The binder covered a broad surface of a YybH family protein from Bacteroidota: a groove lined with aromatic and aliphatic side chains, dotted with acidic groups and bordered by an exposed β-strand. The first helix of the 84-residue minibinder lay in the groove, and its second strand ran along the border. All structures and outcomes here were computed, with no binding measurements behind them.

Target sequence: MDSVASHFAEDCIQLPPNQPPIIGNENFKEVWNQNIQIGQWDFDLRTEKVKASGDLATEYGTYTLSFTPNENSPIPAMTDHGSYVVLWEKIDQEWKVLWDAPVSDLPLPGSGPELSPEE

Starting design: QSPYPIFSAMRILARSLALTATAGALSAQDDGEDLRQAALDAAEELIENDDGLREAFPNAEILSLEVEEEDDDSFTVRVRIRIR

A model of the two together, with the target as the first chain:
Amino acid sequence: MDSVASHFAEDCIQLPPNQPPIIGNENFKEVWNQNIQIGQWDFDLRTEKVKASGDLATEYGTYTLSFTPNENSPIPAMTDHGSYVVLWEKIDQEWKVLWDAPVSDLPLPGSGPELSPEE
Amino acid sequence: QSPYPIFSAMRILARSLALTATAGALSAQDDGEDLRQAALDAAEELIENDDGLREAFPNAEILSLEVEEEDDDSFTVRVRIRIR
């Protein structure tokens, strides 16, 4: 996972759907390691467009995934598909992810908690 | 709160291999090199050399990679990567 994290800027920002931002490539590694222990993830990823100007680049793409739980999983089998946008920056002659924002096509389970209308 | 924060993190992780291919292509575009080969080399190097990735996803592989260059500062990459 260290090589994977090295493609992200040290202070990169990942914006997972319906969650607070995850800041810093070190914070990603523990979450990643825990996720690989609960089942099998199968991803198809497709970069659709990259546009670069100087030391900045933008990327748009799409993905599909399926998850097959093992006996330790707290979550059921599922599939997902969606899109993503990434901002890249060239730092010391290496391209690194600065911002990463996936967008799922699926409706969220439960739509989140409902706040009282009287508030 | 979202009941599935794990799913969001895994979407991010899975994209790291495709992002590595994109980084290879971006670097090759700067240097005027073959974008497709550079993207392929970068993704294959990651799969072969990251001990954590190999331990977590021993069957990760690049299923296909195509690059269409434009004569300016843009290109299209289509990479299919299976991570499992």

Residues belong to the binder unless labelled as the target's.

## Variant 1: A9R+E70Q

A9R+E70Q was predicted to bind far more strongly than the starting design. R9 kept alanine's contact with target V31 and added a hydrogen bond to target Q34, while Q70 gave up a salt bridge to target K49. Arginine's polar reach may have helped, although the mutations were not separated. Both were carried forward.

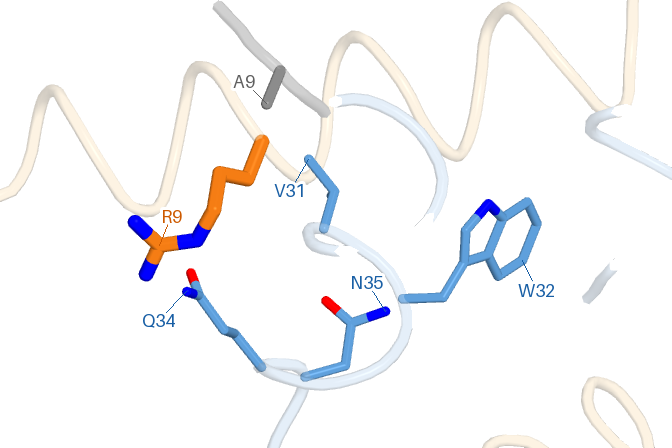
A9R beside target V31, W32 and Q34, with the old side chain gray, the new one orange and target residues blue. Throughout, dashed lines are the polar contacts of just the one model drawn; the discussion ignores those that don't recur across predictions.

## Variant 2: L13E+S16M+A18L

The modelled interface after L13E+S16M+A18L was about as stable as before. Position 13 moved from target W32 to V31, M16 exchanged target F28 for V4, and L18 reached target T47 and Y84 while leaving F43. These trades may have cancelled out, and none was kept.

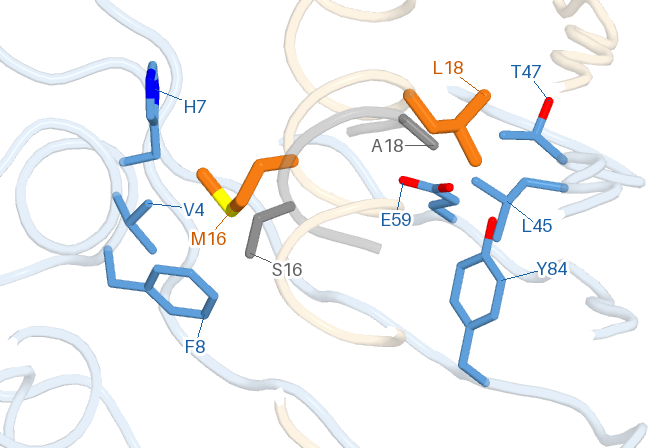
S16M and A18L with target V4, F8, L45, T47 and Y84.

## Variant 3: I12Y+L17F+F57W

Next to the best design so far, I12Y+L17F+F57W was predicted to bind worse. W57 settled against target W32 and I36, but Y12 traded target F28 for Q14, and F17 found no lasting partner. The added aromatic bulk brought no net benefit and was dropped.

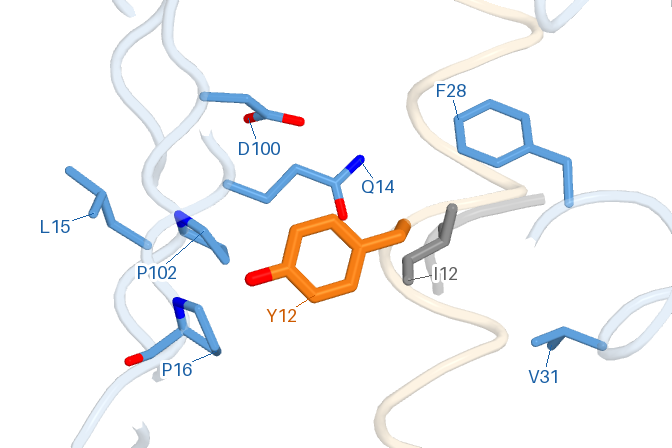
I12Y among target Q14, P16 and F28.

## Variant 4: V77K

With V77K in place, predicted binding was far better than for the best design so far. Lysine preserved the backbone pairing with target T47 and now both packed against that residue and hydrogen-bonded to it. A long side chain with a polar tip appeared to suit this threonine better than valine did. K77 was carried forward.

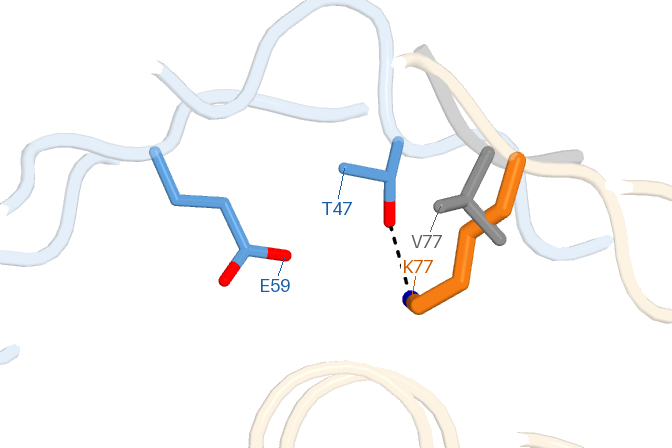
V77K near target T47 and E59.

## Variant 5: L19V+A56V

L19V+A56V gave far weaker predicted binding than the best design so far. V56 added target I36, but the shorter V19 lost target Y84 and V86 while picking up V97. Lost reach into the groove was a possible cause, and neither mutation was retained.

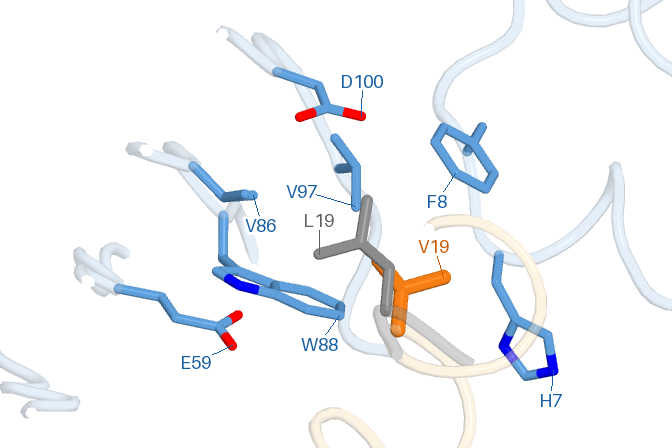
L19V among target F8, V86, W88 and V97.

## Variant 6: S74Y

After S74Y, the computed interface was less stable. Tyrosine kept serine's contact with target K51 and added target K49, while Y4 lost target I75 and P76 elsewhere. The local contacts did not explain the decline, and serine stayed.

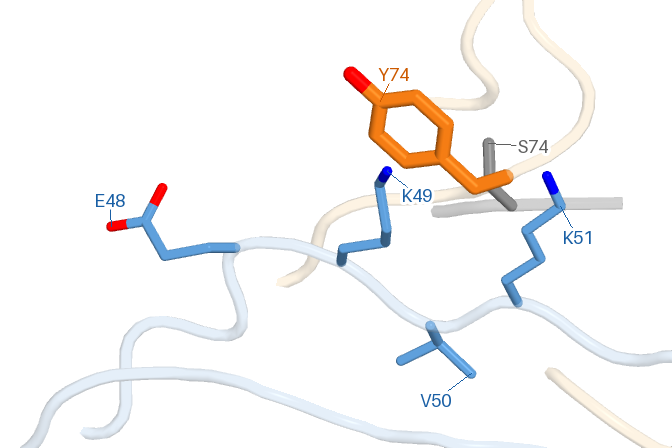
S74Y beside target K49 and K51.

## Variant 7: L19A+R82N

Compared with the best design so far, L19A+R82N was expected to bind far worse. Alanine lost leucine's packing against target Y84 and V86, N82 lost the salt bridge to target D42, and the binder shifted. Either loss could have contributed, and the pair was discarded.

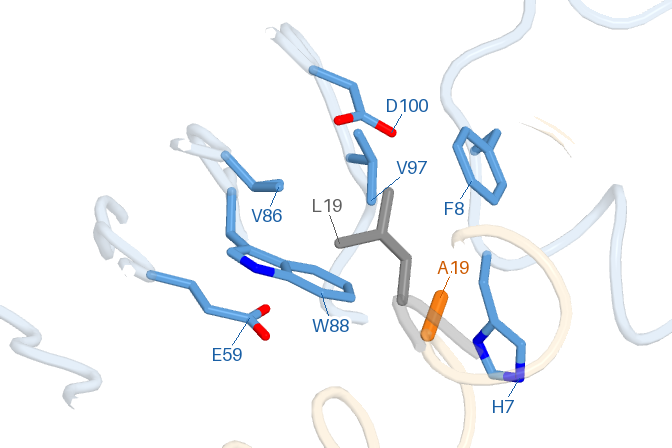
L19A with target F8, V86 and W88.

## Variant 8: F7M+T22G+V79K

With F7M+T22G+V79K, the target was predicted to be engaged far less well. The binder could not be placed reliably, so its new contacts were unknown. Previously, F7 had rested against target W41 and M78, T22 had hydrogen-bonded to target E59, and V79 had covered target L45. Glycine can also destabilize a helix, but no single mutation could be blamed. None was kept.

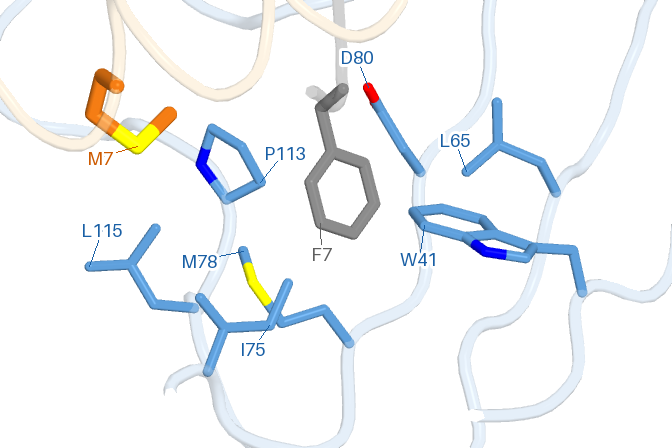
F7M, laid onto the earlier design's pose, near target W41, L65 and M78.

## Variant 9: T20L+E55L

T20L+E55L was far weaker in predicted binding than the best design so far, and was set aside. T20 had lain against target H7, whereas E55 had only grazed target W32. Leucine may have crowded the histidine, but no dependable model of the complex emerged to show this.

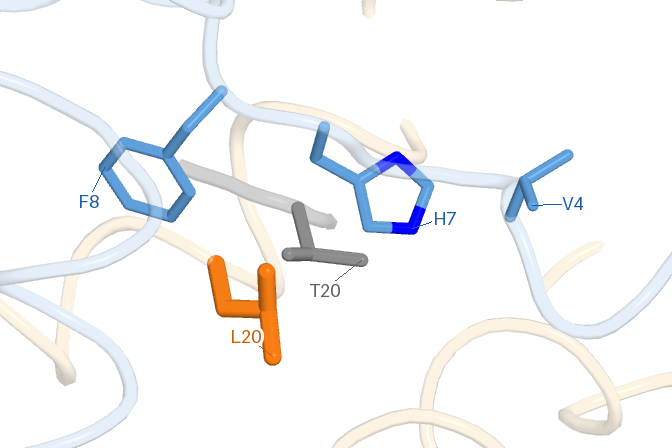
T20L near target V4, H7 and F8.

## Variant 10: R11Y

R11Y made the modelled interface less stable. Tyrosine still touched target Y63 and also reached target P102, but could not replace arginine's salt bridge to target D80. The charge pair seemed more valuable than the extra packing, and R11 remained.

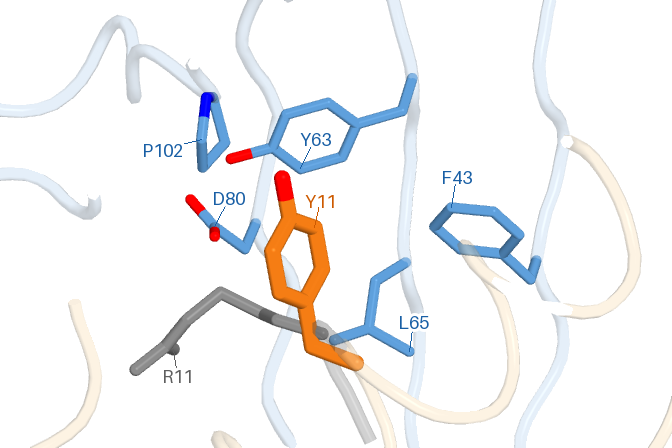
R11Y among target Y63, D80 and P102.

## Variant 11: R9Q+F57I

R9Q+F57I was predicted to bind about as well as the best design so far. Q9 stayed against target W32 but lost the hydrogen bond to the backbone of target V31, and I57 kept target I36 while releasing W32. Those lost contacts appeared dispensable in this combination, which was not adopted.

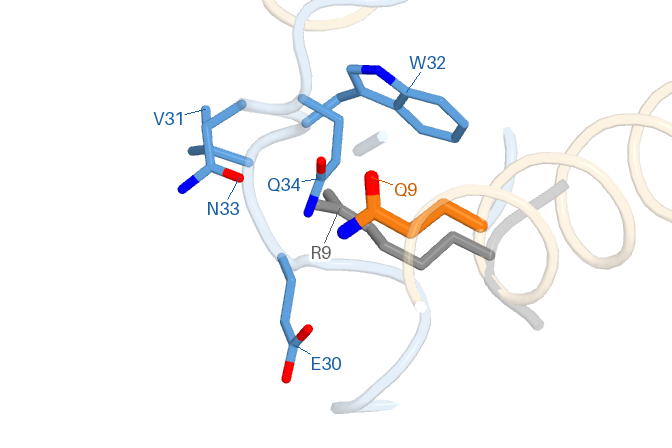
R9Q beside target E30, V31 and W32.

## Variant 12: Y4H+R15E+L19I

With Y4H+R15E+L19I in place, predicted binding was far worse. E15 replaced a salt bridge to target D100 with a close approach of two negative charges. H4 lost target P76 and M78, and the β-branched I19 lost target Y84 and V86. Repulsion and poorer packing were both plausible causes, and all three mutations were dropped.

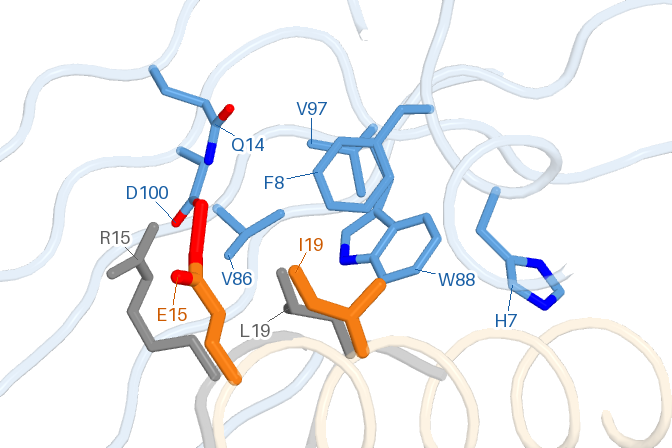
L19I and R15E with target F8, V86, W88 and D100.

## Variant 13: F7V+S16D+R82N

F7V+S16D+R82N was roughly equivalent to the best design so far in predicted binding and did not replace it. V7 retained target W41 and M78 despite losing L65 and D80, and D16 stayed against target V4. N82 exchanged its salt bridge for hydrogen bonds to target Q40 and D42. Tolerance of R82N here suggested that L19A had been the larger problem in variant 7.

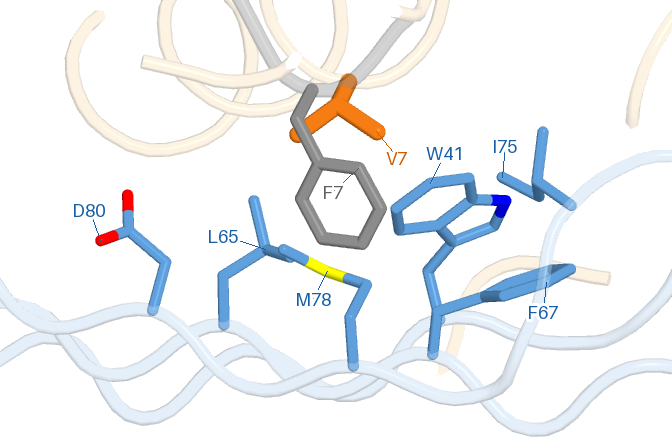
F7V among target W41, L65 and M78.

## Variant 14: V79I

The computed interface after V79I was about as stable as before. Like valine, isoleucine paired with the backbone of target L45 and packed against it. The extra carbon apparently added little, and the best design so far was unchanged.

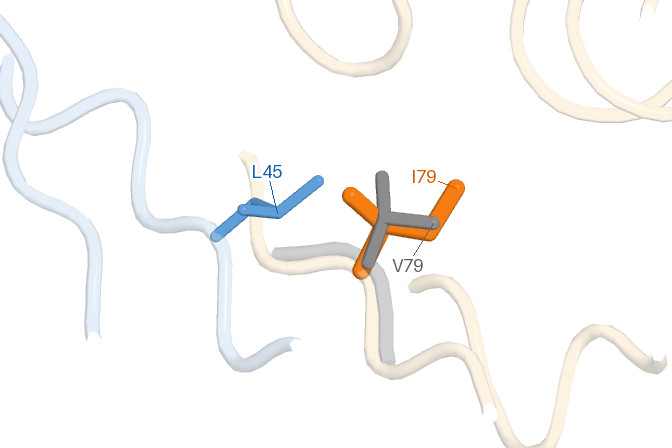
V79I beside target L45.

## Variant 15: I6V+S74D+R78M

Next to the best design so far, I6V+S74D+R78M was predicted to bind far worse. D74 gained a salt bridge to target K51. M78 removed a like-charge contact with target R46 but also the salt bridge to target D44, while V6 left target I36 and W41 for I75. The losses seemingly outweighed the gains, and the variant was discarded.

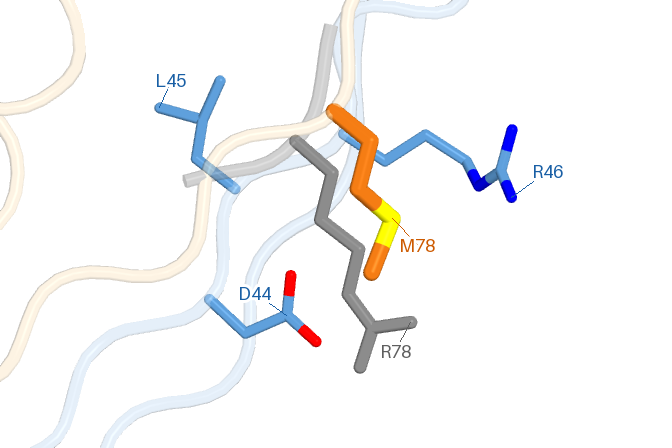
R78M alongside target D44, L45 and R46.

## Variant 16: V79A

With V79A, the target was predicted to be engaged far less well. The backbone hydrogen bond to target L45 survived, but the packing against it disappeared, and M10 and L13 lost target F43. Strand pairing therefore seemed to need hydrophobic support at this position. Alanine was not kept.

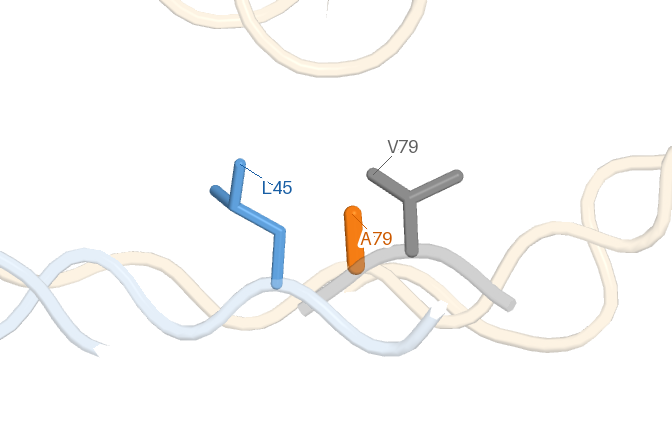
V79A beside target L45.

## Variant 17: F7Y+L19R+V79I

F7Y+L19R+V79I gave stronger predicted binding than the best design so far. R19 preserved leucine's contacts with target F8, Y84, V86 and W88, added target V97, and formed a salt bridge to target D100. Its long stem apparently served as a hydrophobic group while its tip reached the acid. Y7 hydrogen-bonded to the backbone of target P76, and I79 stayed on target L45. V79I alone had been neutral, which pointed to the other mutations without separating them. All three were carried forward.

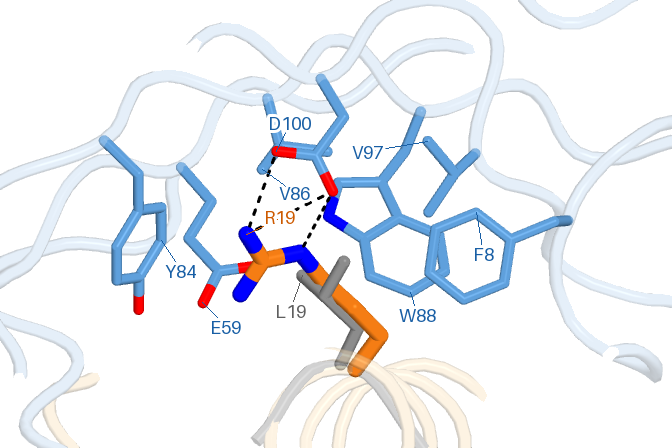
L19R among target F8, Y84, V86, W88 and D100.

## Variant 18: R9M+R11I

After R9M+R11I, the modelled interface was less stable. M9 packed against target V31, W32 and I36, and I11 kept target L65, but the salt bridges to target E30 and D80 were gone. Hydrophobic contact seemed a poor substitute, and both arginines stayed.

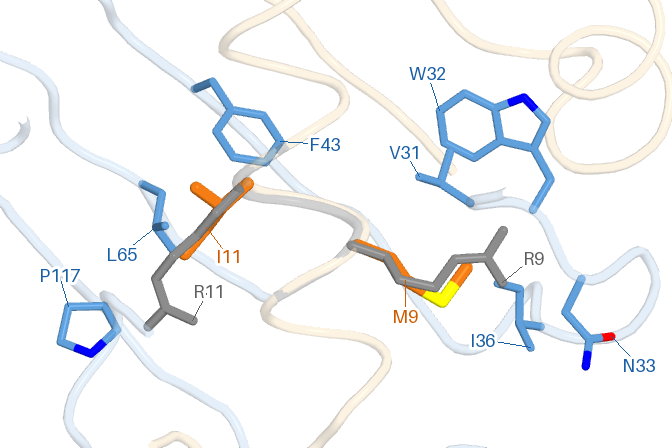
R9M and R11I with target V31, W32, I36 and L65.

## Variant 19: R9F

R9F was expected to bind worse than the best design so far, and was not retained. Phenylalanine touched only target V31, losing the hydrogen bond to its backbone, the salt bridge to target E30 and the packing against target W32. Given the earlier tolerance of glutamine, this site appeared to prefer a long polar side chain.

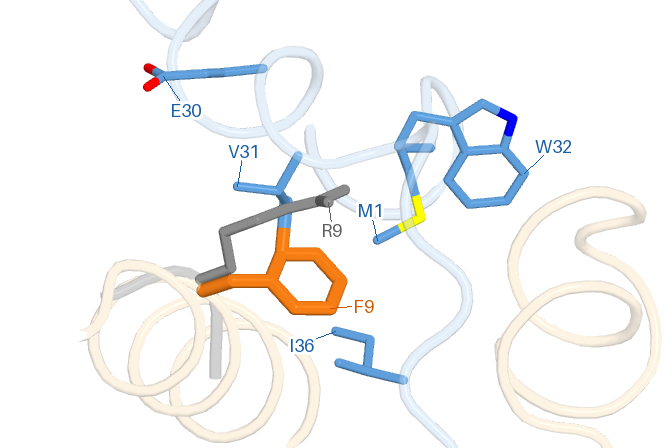
R9F near target E30, V31 and W32.

## The final design and the target's preferences

The best design overall was variant 17, which carried F7Y+A9R+L19R+E70Q+V77K+V79I and was predicted to bind far better than the start, with a confidently modelled interface.

Final sequence: QSPYPIYSRMRILARSLARTATAGALSAQDDGEDLRQAALDAAEELIENDDGLREAFPNAEILSLEVEEQDDDSFTKRIRIRIR

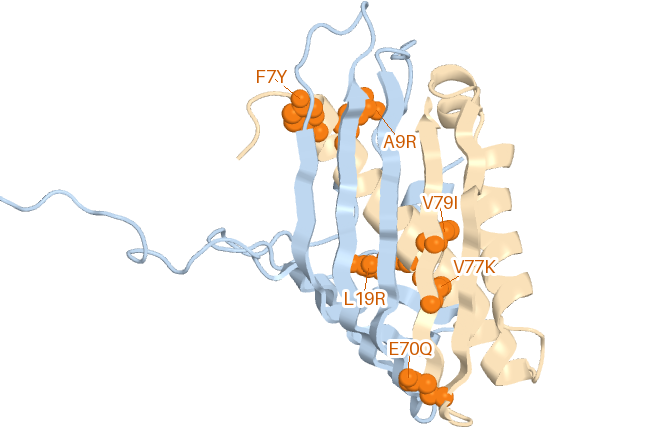
The final complex, with the target pale blue, the binder pale orange and side chains that differ from the start as orange spheres.

The predictions favored a helix that filled the hydrophobic groove while pairing with its acids: R9 with target E30, R11 with target D80, and R15 and R19 with target D100. Single mutations supported the choices at 9 and 11, whereas the evidence at 15 and 19 came from combinations. Position 19 did best with leucine or arginine, which reached target Y84 and V86. Position 7 accepted phenylalanine, tyrosine or valine against target W41 and M78.

Along the strand, the predictions favored backbone pairing reinforced by lysine at 77, beside target T47, and valine or isoleucine at 79, against target L45. They argued against aromatic replacements at 9, 11 and 74 and alanine at 79, and less directly against an acid at 15 or a small or β-branched residue at 19.